# Side-chain replacements in a minibinder against a DUF3892 domain-containing protein

The binder covered a patch of its target, a DUF3892 domain-containing protein, where a strand ran into a helix and on into a short loop. This surface mixed small hydroxyl-bearing side chains and an asparagine with nonpolar leucine and alanine, offering both hydrogen bonds and places to pack.

Target sequence: MSERKQISCINKNDRSSAYERIASVGGTHNGLRWKLSLSTAILAIENKTSSFYTSVGGHVRNVIVSTRNGVKYLKTEADHDTPDNLLSLPECP

Starting binder, 67 residues: QYLSSFSEEELKVLYEFVNENIEFFIKSPEQARELFFEVARAVKGKSESDLEELKKVFLNRARRLAQ

Backbone model:
């Protein structure tokens, strides 16, 4: 069964590539803060244990796994290619 | 060795994975070996929050492989 969680924050690393800059994703679910490493979030989506969405300006967008040069990353469905909607989120505490 | 560098929480995830899927390990040892190393790589260095999610991930993976 898949848990649907809102991503409302990220943690960025020092990578120059936008495709690799997200280290962790997080938010609040049922009143509790949560945070997952990028690799765990990708595995959760691929194995259907959790699904994620963003909600910005009243627009709900699903988060999906994409691949660039053989490297998996996350983006929203609304992102053209780079994960710009996710990268615009504030840093997780 | 390799497992000696794992934290207690990481080892508990591996132990629970094997225990909950023992029949898979007996029936399909090569597949089970490959999945065990995949679990080990995924849990190494992860926070408690990650480990809680990963338990679910690998339980679902093993159940699908057993079908």
């Amino acid at each position: 069964m898949s848990e649907r969680k809102q991503i409302s924050c990220i943690n960025k690393n020092d990578r120059s590539s936008a495709y690799e800059r997200i280290a962790s994703v997080g938010g609040t679910h049922n009143g509790l803060r949560w945070k997952l490493s990028l690799s765990t979030a990708i595995l959760a989506i691929e194995n259907k244990t959790s699904s994620f969405y963003t909600s910005v300006g009243g627009h709900v967008r699903n988060v999906i796994v994409s691949t660039r040069n053989g490297v998996k990353y996350l983006k929203t469905e609304a992102d053209h290619d780079t994960p710009d909607n996710l990268l615009s989120l504030p840093e997780c505490p | 060795q390799y497992l000696s560098s794992f934290s207690e929480e990481e080892l508990k995830v591996l132990y629970e994975f094997v225990n909950e899927n023992i029949e898979f390990f007996i029936k399909s040892p090569e597949q089970a070996r490959e999945l065990f190393f995949e679990v080990a790589r995924a849990v190494k260095g992860k926070s408690e929050s990650d480990l809680e999610e990963l338990k679910k991930v690998f339980l679902n993976r093993a159940r699908r492989l057993a079908q």

Every structure here was modelled, and every statement about binding is a prediction from those models rather than a measurement.

The starting binder lay against the patch mainly through its third helix. At one end, binder Ser49 and Asp50, with the loop residue Lys46, met the target strand from Lys35 to Ser37. In the middle, binder Glu53, Leu54 and Val57 faced the target helix carrying Thr40, Leu43 and Ala44. Binder Lys56 and Asn60 rested on target Thr49 in the loop, while binder Arg61 and Arg64 reached target Asn47. Each candidate made one replacement in the working design, meaning the best design so far, and was compared with it.

Candidate 1. Against the target, the p.Phe58Leu form was predicted to perform far worse than the working design. In the binder's third helix, Phe58 had only grazed target Leu43, and the smaller leucine made no lasting contact. Binder Lys46 also left target Ser37, and binder Arg61 lost its hydrogen bond to target Asn47. The aromatic ring may have supported the binder's own packing and so positioned other residues.

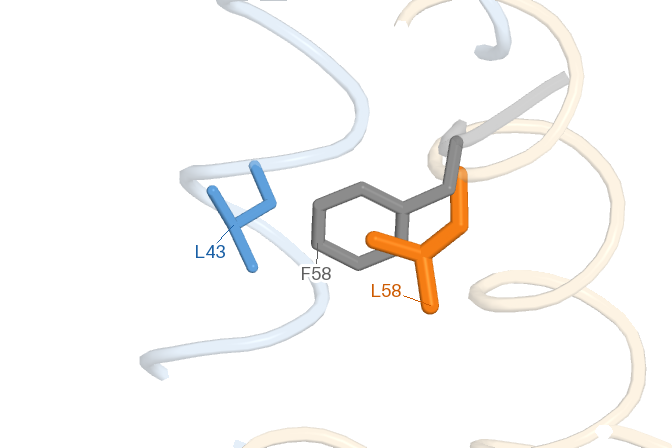
The p.Phe58Leu site beside target Leu43, with the old side chain in gray, the new one in orange and the target in blue. The close-ups each come from a single predicted structure, whose polar contacts are dashed; only those that persist from model to model count as bonds in the text.

Candidate 2. The replacement p.Asp50Glu amounted to a large downgrade in predicted binding. Early in the third helix, Asp50 had packed against target Leu36 and Thr40 and hydrogen-bonded to the Ser37 backbone and the Ser37 and Thr40 side chains. Glutamate kept these contacts and added packing on target Ser37, but binder Lys46, Ser49 and Arg61 lost their respective contacts with target Ser37, Lys35 and Asn47. Its extra methylene may have fitted the site awkwardly.

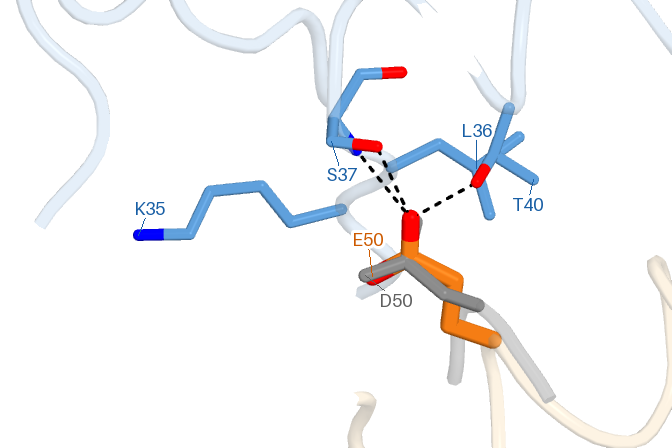
The p.Asp50Glu site with target Lys35, Leu36, Ser37 and Thr40.

Candidate 3. As a result of p.Asp50Leu, predicted affinity fell sharply. The binder could no longer be placed reliably on the target, so there were no new contacts to interpret. Leucine resembles aspartate in shape, but its side chain cannot accept hydrogen bonds, which probably left target Ser37 and Thr40 without a partner.

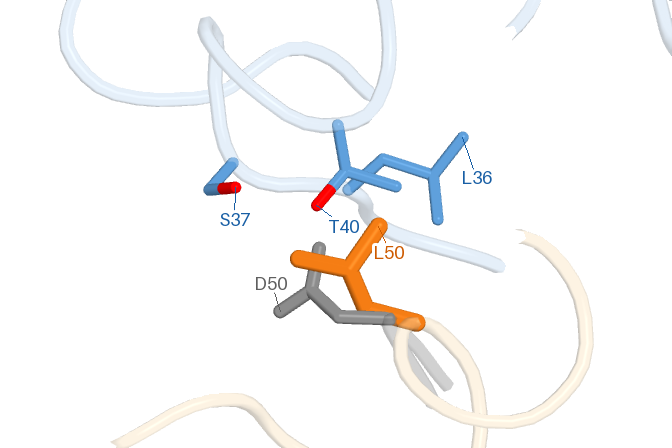
The p.Asp50Leu variant laid onto the earlier design's pose, with target Leu36, Ser37 and Thr40.

Candidate 4. After p.Arg61Lys, the modelled interface was plausibly more stable, and the replacement entered the working design. Late in the third helix, Arg61 had hydrogen-bonded to target Asn47, whereas lysine kept the positive charge and only brushed that residue. The contacts did not explain the gain, although it suggested that this hydrogen bond was dispensable.

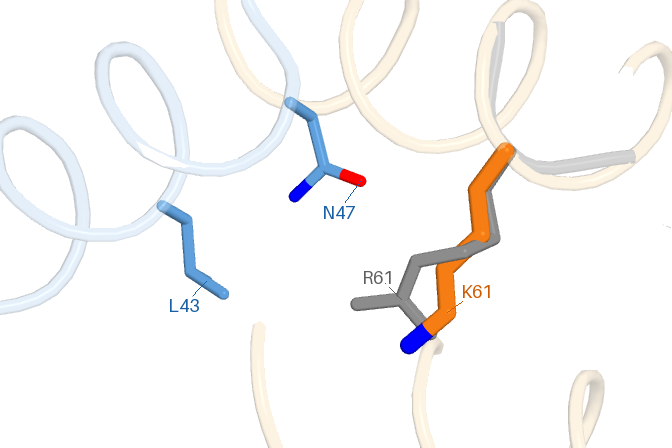
The p.Arg61Lys site with target Leu43 and Asn47.

Candidate 5. The p.Val57Gly variant was predicted to bind less tightly than the working design. From the middle of the third helix, Val57 had nestled among target Leu43, Ala44, Asn47 and Thr49, and glycine merely skimmed the last two. Binder Leu54 and Phe58 settled onto target Leu43, while binder Lys56 came off target Thr49. The new packing apparently did not make up for the missing side chain, and glycine's flexibility may also have weakened the helix.

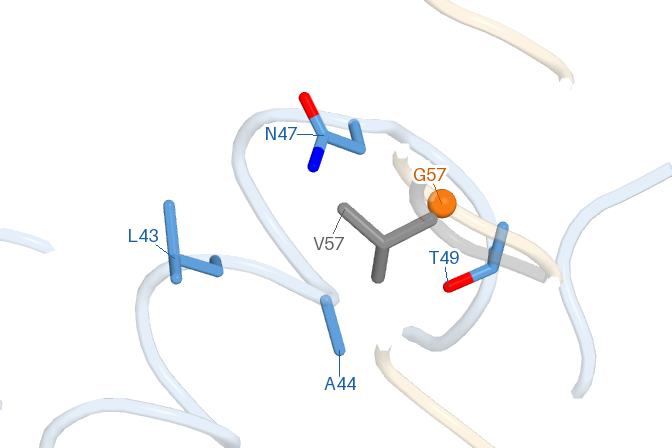
The p.Val57Gly site with target Leu43, Ala44, Asn47 and Thr49.

Candidate 6. With p.Lys56Met in place, the binder was expected to bind far worse. Lys56, also in the third helix, had leaned on target Thr49, and the methionine variant gave no trustworthy bound arrangement. Methionine preserves a long, flexible chain but lacks a strongly polar tip, which may have mattered beside this polar loop.

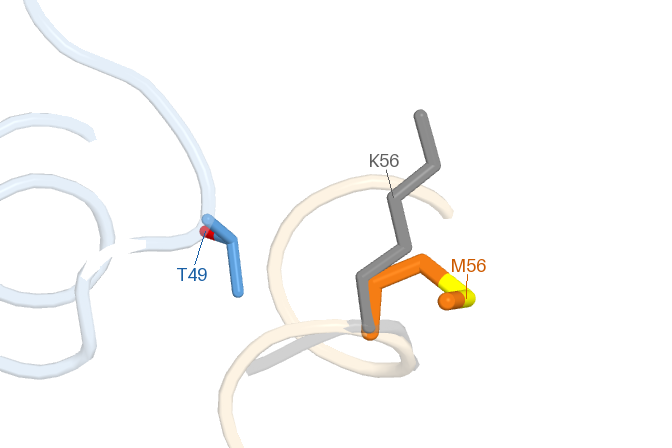
The p.Lys56Met variant laid onto the earlier design's pose, with target Thr49.

Candidate 7. The p.Asp50Glu form, now made alongside binder Lys61, performed far worse than the working design in the prediction. Glutamate reproduced aspartate's packing on target Leu36 and Thr40 and its hydrogen bonds to target Ser37 and Thr40. Binder Asn60 even gained packing on target Thr49. These contacts did not account for the drop, but a longer side chain can reach the same partners with poorer geometry.

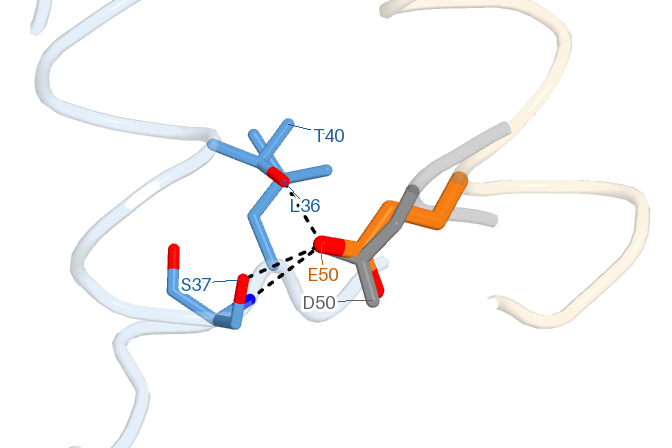
The p.Asp50Glu site with target Leu36, Ser37 and Thr40.

Candidate 8. The replacement p.Glu53Leu was about neutral for predicted binding. One helical turn beyond binder Asp50, Glu53 had lain across target Leu36, Thr40 and Ala44 and hydrogen-bonded to target Thr49 and Ser50. Leucine kept the packing without the bonds, and binder Lys56 lost contact with target Thr49. Covering this partly nonpolar surface may have been the position's main job. The working design kept Glu53.

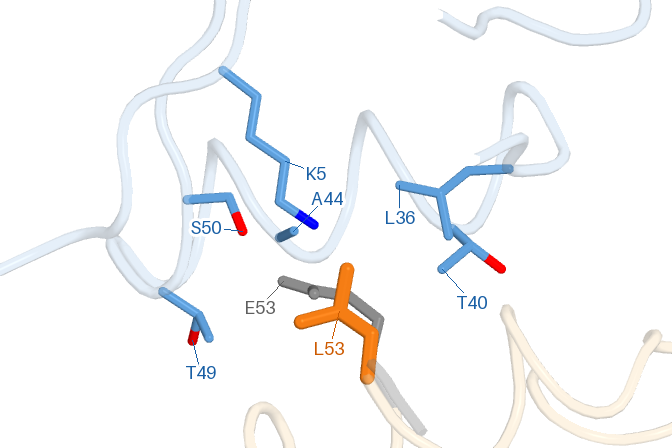
The p.Glu53Leu site with target Lys5, Leu36, Thr40, Ala44, Thr49 and Ser50.

Candidate 9. Following p.Val57Trp, computed affinity decreased greatly. Valine had fitted between target Leu43, Ala44, Asn47 and Thr49, but with tryptophan no dependable model of the complex emerged. The bulky indole ring was probably too large for the space where the target's helix met its loop.

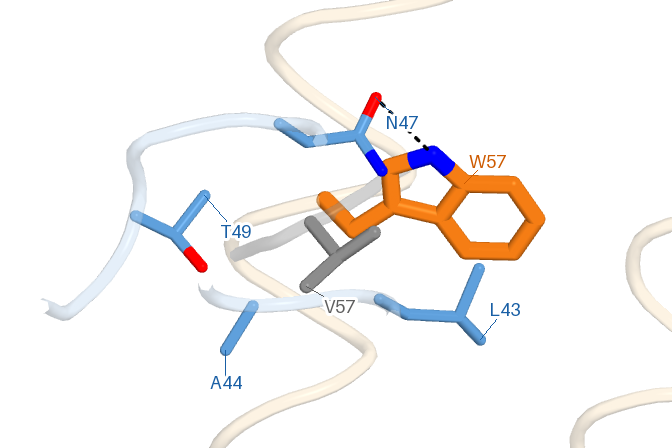
The p.Val57Trp site with target Leu43, Ala44, Asn47 and Thr49.

Candidate 10. The modelled interface after p.Arg64His was plausibly as stable as before. Near the end of the third helix, Arg64 had hydrogen-bonded to target Asn47, while the shorter histidine found no consistent partner. Binder Asn60 gained a hydrogen bond to the backbone of target Asn47, which may have offset the loss. Arg64 stayed in the working design.

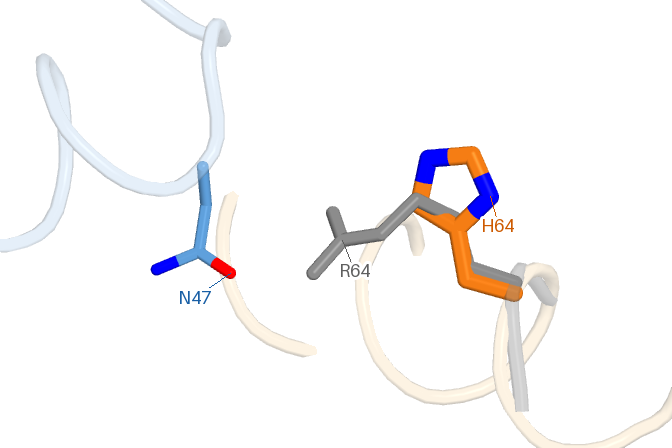
The p.Arg64His site with target Asn47.

Candidate 11. The p.Leu54Thr variant was predicted to bind much less tightly than the working design. Leu54 had pressed against target Thr40 from the third helix, whereas threonine only grazed target Thr40 and Leu43. Binder Asp50 lost its hydrogen bond to target Thr40 as binder Lys46 gained one, and binder Lys56 left target Thr49. Leucine's nonpolar bulk may therefore have both supplied packing and sheltered the neighbouring aspartate's bond.

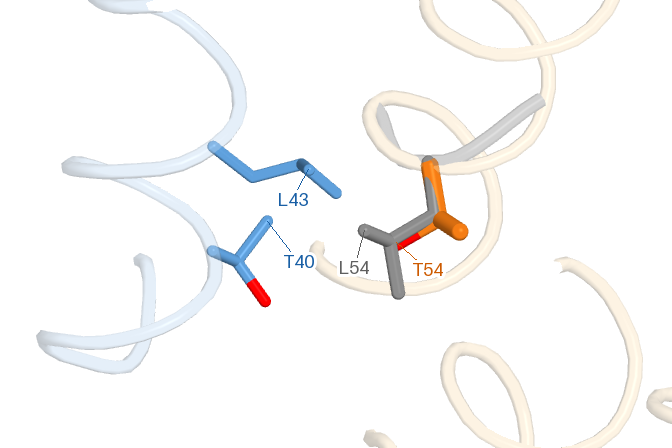
The p.Leu54Thr site with target Thr40 and Leu43.

Candidate 12. With p.Leu51Lys in place, the modelled binder plausibly bound worse. Neither residue at this third-helix position stayed in touch with the target, so the interface offered no direct explanation. Putting a charge in place of a nonpolar side chain may have disturbed packing within the binder.

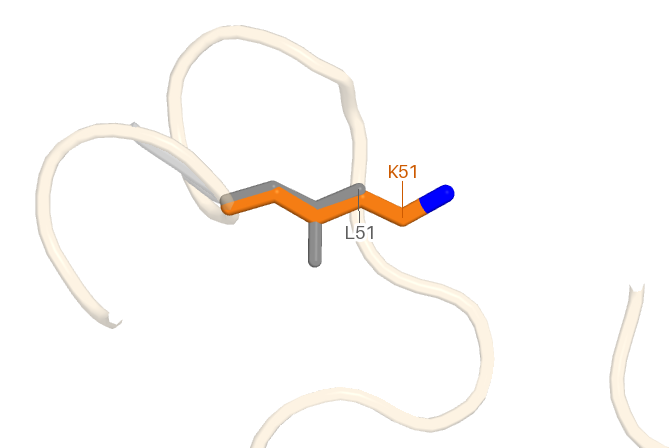
The p.Leu51Lys site, with no target residue close enough to be drawn.

Candidate 13. Against the target, the p.Lys56Gln form was predicted to perform on a par with the working design. Glutamine rested on target Thr49 as lysine had, and binder Glu53 gained a salt bridge to target Lys5. Read beside the methionine result, this suggested that position 56 needed a polar end but not necessarily a charge. Lys56 was retained.

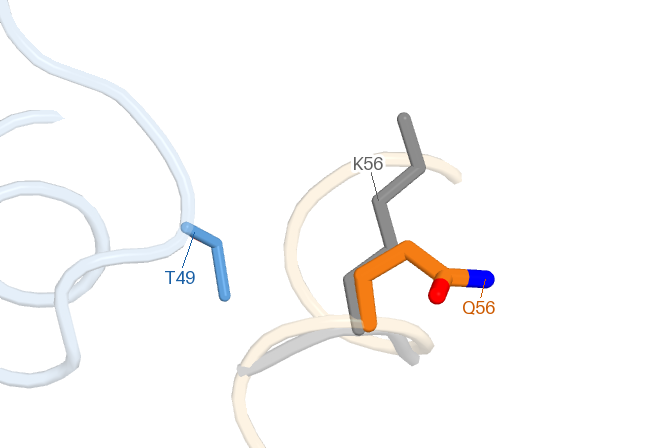
The p.Lys56Gln site with target Thr49.

Candidate 14. The replacement p.Leu11Arg was an upgrade to predicted binding and joined Lys61 in the working design. Position 11 lay in the binder's first helix, where neither leucine nor arginine made a persistent target contact. The contacts thus left the gain unexplained. An indirect effect on the binder's fold or overall charge was possible.

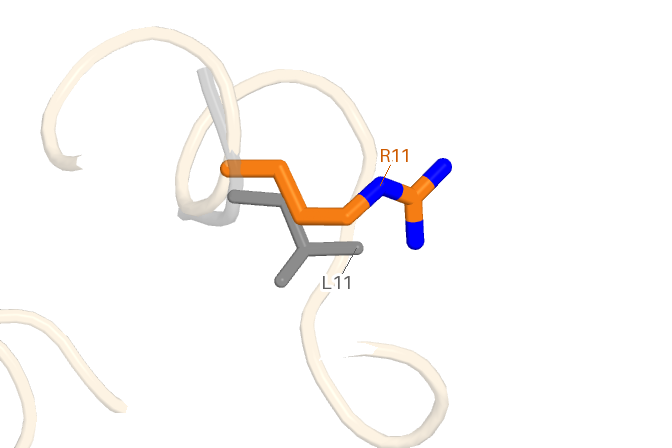
The p.Leu11Arg site, with no target residue close enough to be drawn.

Candidate 15. As a result of p.Asp50Thr, predicted affinity dropped steeply. Asp50 had been hydrogen-bonded to target Ser37 and Thr40, and the threonine variant had no well-defined placement on the target. Polarity alone seemed insufficient, perhaps because a neutral hydroxyl on a short, branched side chain could not stand in for a carboxylate.

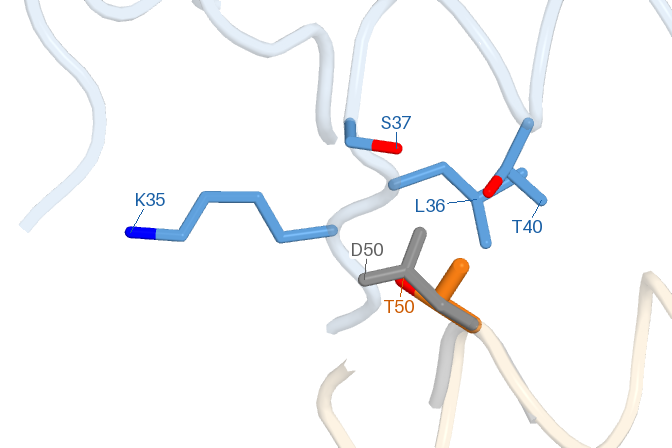
The p.Asp50Thr variant laid onto the earlier design's pose, with target Lys35, Leu36, Ser37 and Thr40.

Candidate 16. After p.Arg64Gln, the computed interface was plausibly about as stable as before, and the working design was left unchanged. Although glutamine can form hydrogen bonds, it did not maintain arginine's link to target Asn47. As with histidine, binder Asn60 picked up a bond to that residue's backbone, possibly compensating.

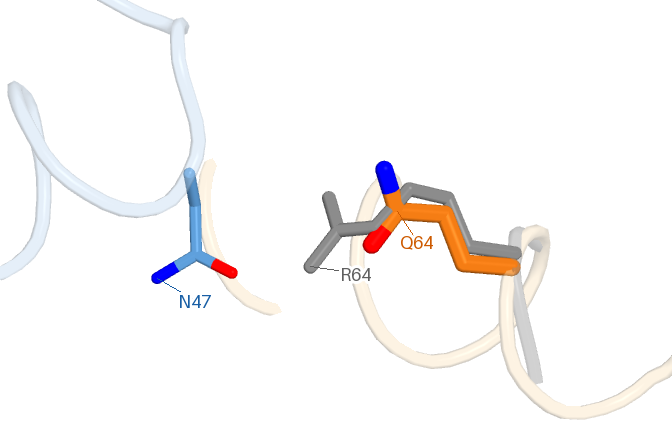
The p.Arg64Gln site with target Asn47.

Candidate 17. The p.Phe58Leu variant, this time carrying binder Arg11 and Lys61, was predicted to bind far less tightly than the working design. The ring's light touch on target Leu43 disappeared, binder Val57 lost its packing on target Ala44, and binder Asn60 gained a bond to the backbone of target Asn47. Both tests of this replacement cost contacts at other positions, consistent with a supporting structural role for phenylalanine.

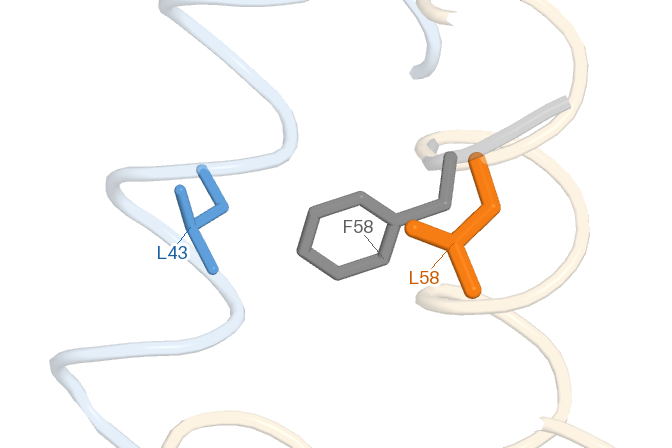
The p.Phe58Leu site with target Leu43.

Candidate 18. With p.Asp50Glu placed in the Arg11 and Lys61 background, the binder was expected to bind far worse. Glutamate kept the hydrogen bonds to target Ser37 and Thr40 and added packing on target Leu36, while binder Ser49 lost its bond to the backbone of target Lys35. That bond had survived in candidate 7, so its loss could not explain every glutamate result. Excess side-chain length was the likelier common cause.

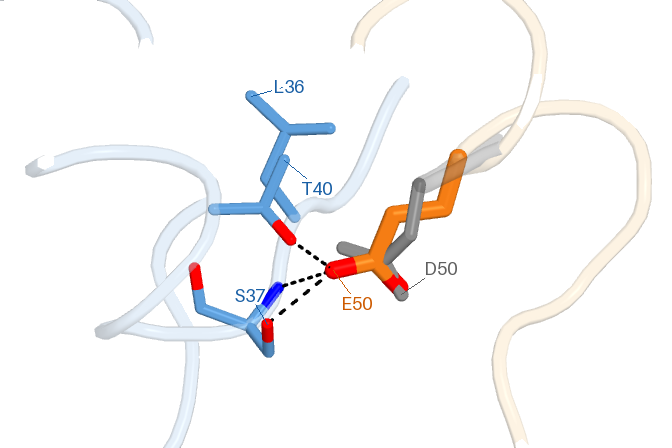
The p.Asp50Glu site with target Leu36, Ser37 and Thr40.

Candidate 19. The p.Arg64Glu form performed about as well as the working design in the prediction and was not adopted. Glutamate gave up arginine's hydrogen bond to target Asn47, and binder Asn60 again bonded to that residue's backbone. Since even a charge reversal was tolerated, the positive charge at position 64 seemed to contribute little.

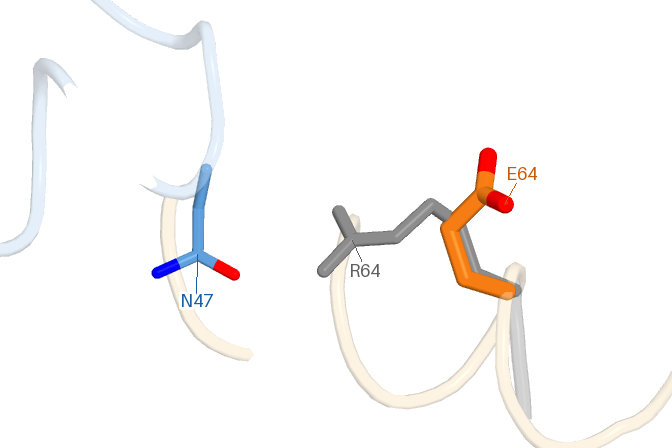
The p.Arg64Glu site with target Asn47.

The best design overall was candidate 14, which carried p.Leu11Arg and p.Arg61Lys. Its interface was modelled with confidence, and it was predicted to bind far better than the starting binder.

Final sequence: QYLSSFSEEERKVLYEFVNENIEFFIKSPEQARELFFEVARAVKGKSESDLEELKKVFLNKARRLAQ

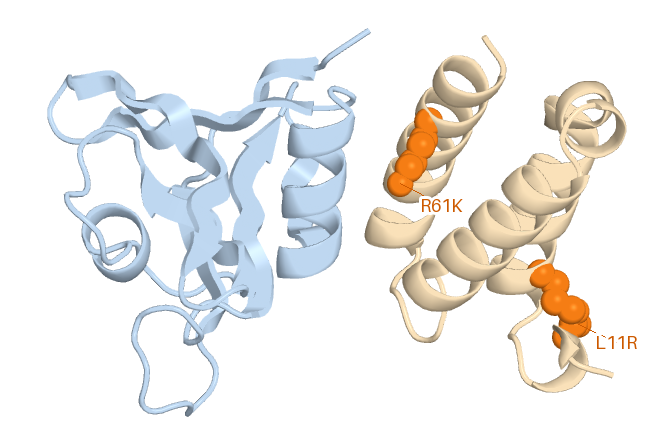
The whole final complex, with the target in pale blue, the binder in pale orange and the side chains changed by p.Leu11Arg and p.Arg61Lys as orange spheres.

For this target, the predictions favored a binder helix whose interface rested on positions 50, 54 and 57. Position 50 called for aspartate, a short carboxylate facing target Ser37 and Thr40. Position 54 favored leucine's nonpolar bulk over target Thr40, and position 57 favored a compact valine between the target's helix and loop. Alongside them, position 53 accepted either glutamate or leucine to cover target Leu36, Thr40 and Ala44, and position 56 accepted lysine or glutamine, both long and polar, beside target Thr49. Position 61 favored lysine over arginine, while position 64 tolerated every replacement tried.

The predictions also favored Phe58, Leu51 and Arg11 in the binder, although these made little or no contact with the target. The changes to avoid were lengthening Asp50 or removing its carboxylate, making Leu54 small and polar, stripping or greatly enlarging the side chain of Val57, putting methionine at 56 or lysine at 51, and trading the ring of Phe58 for leucine.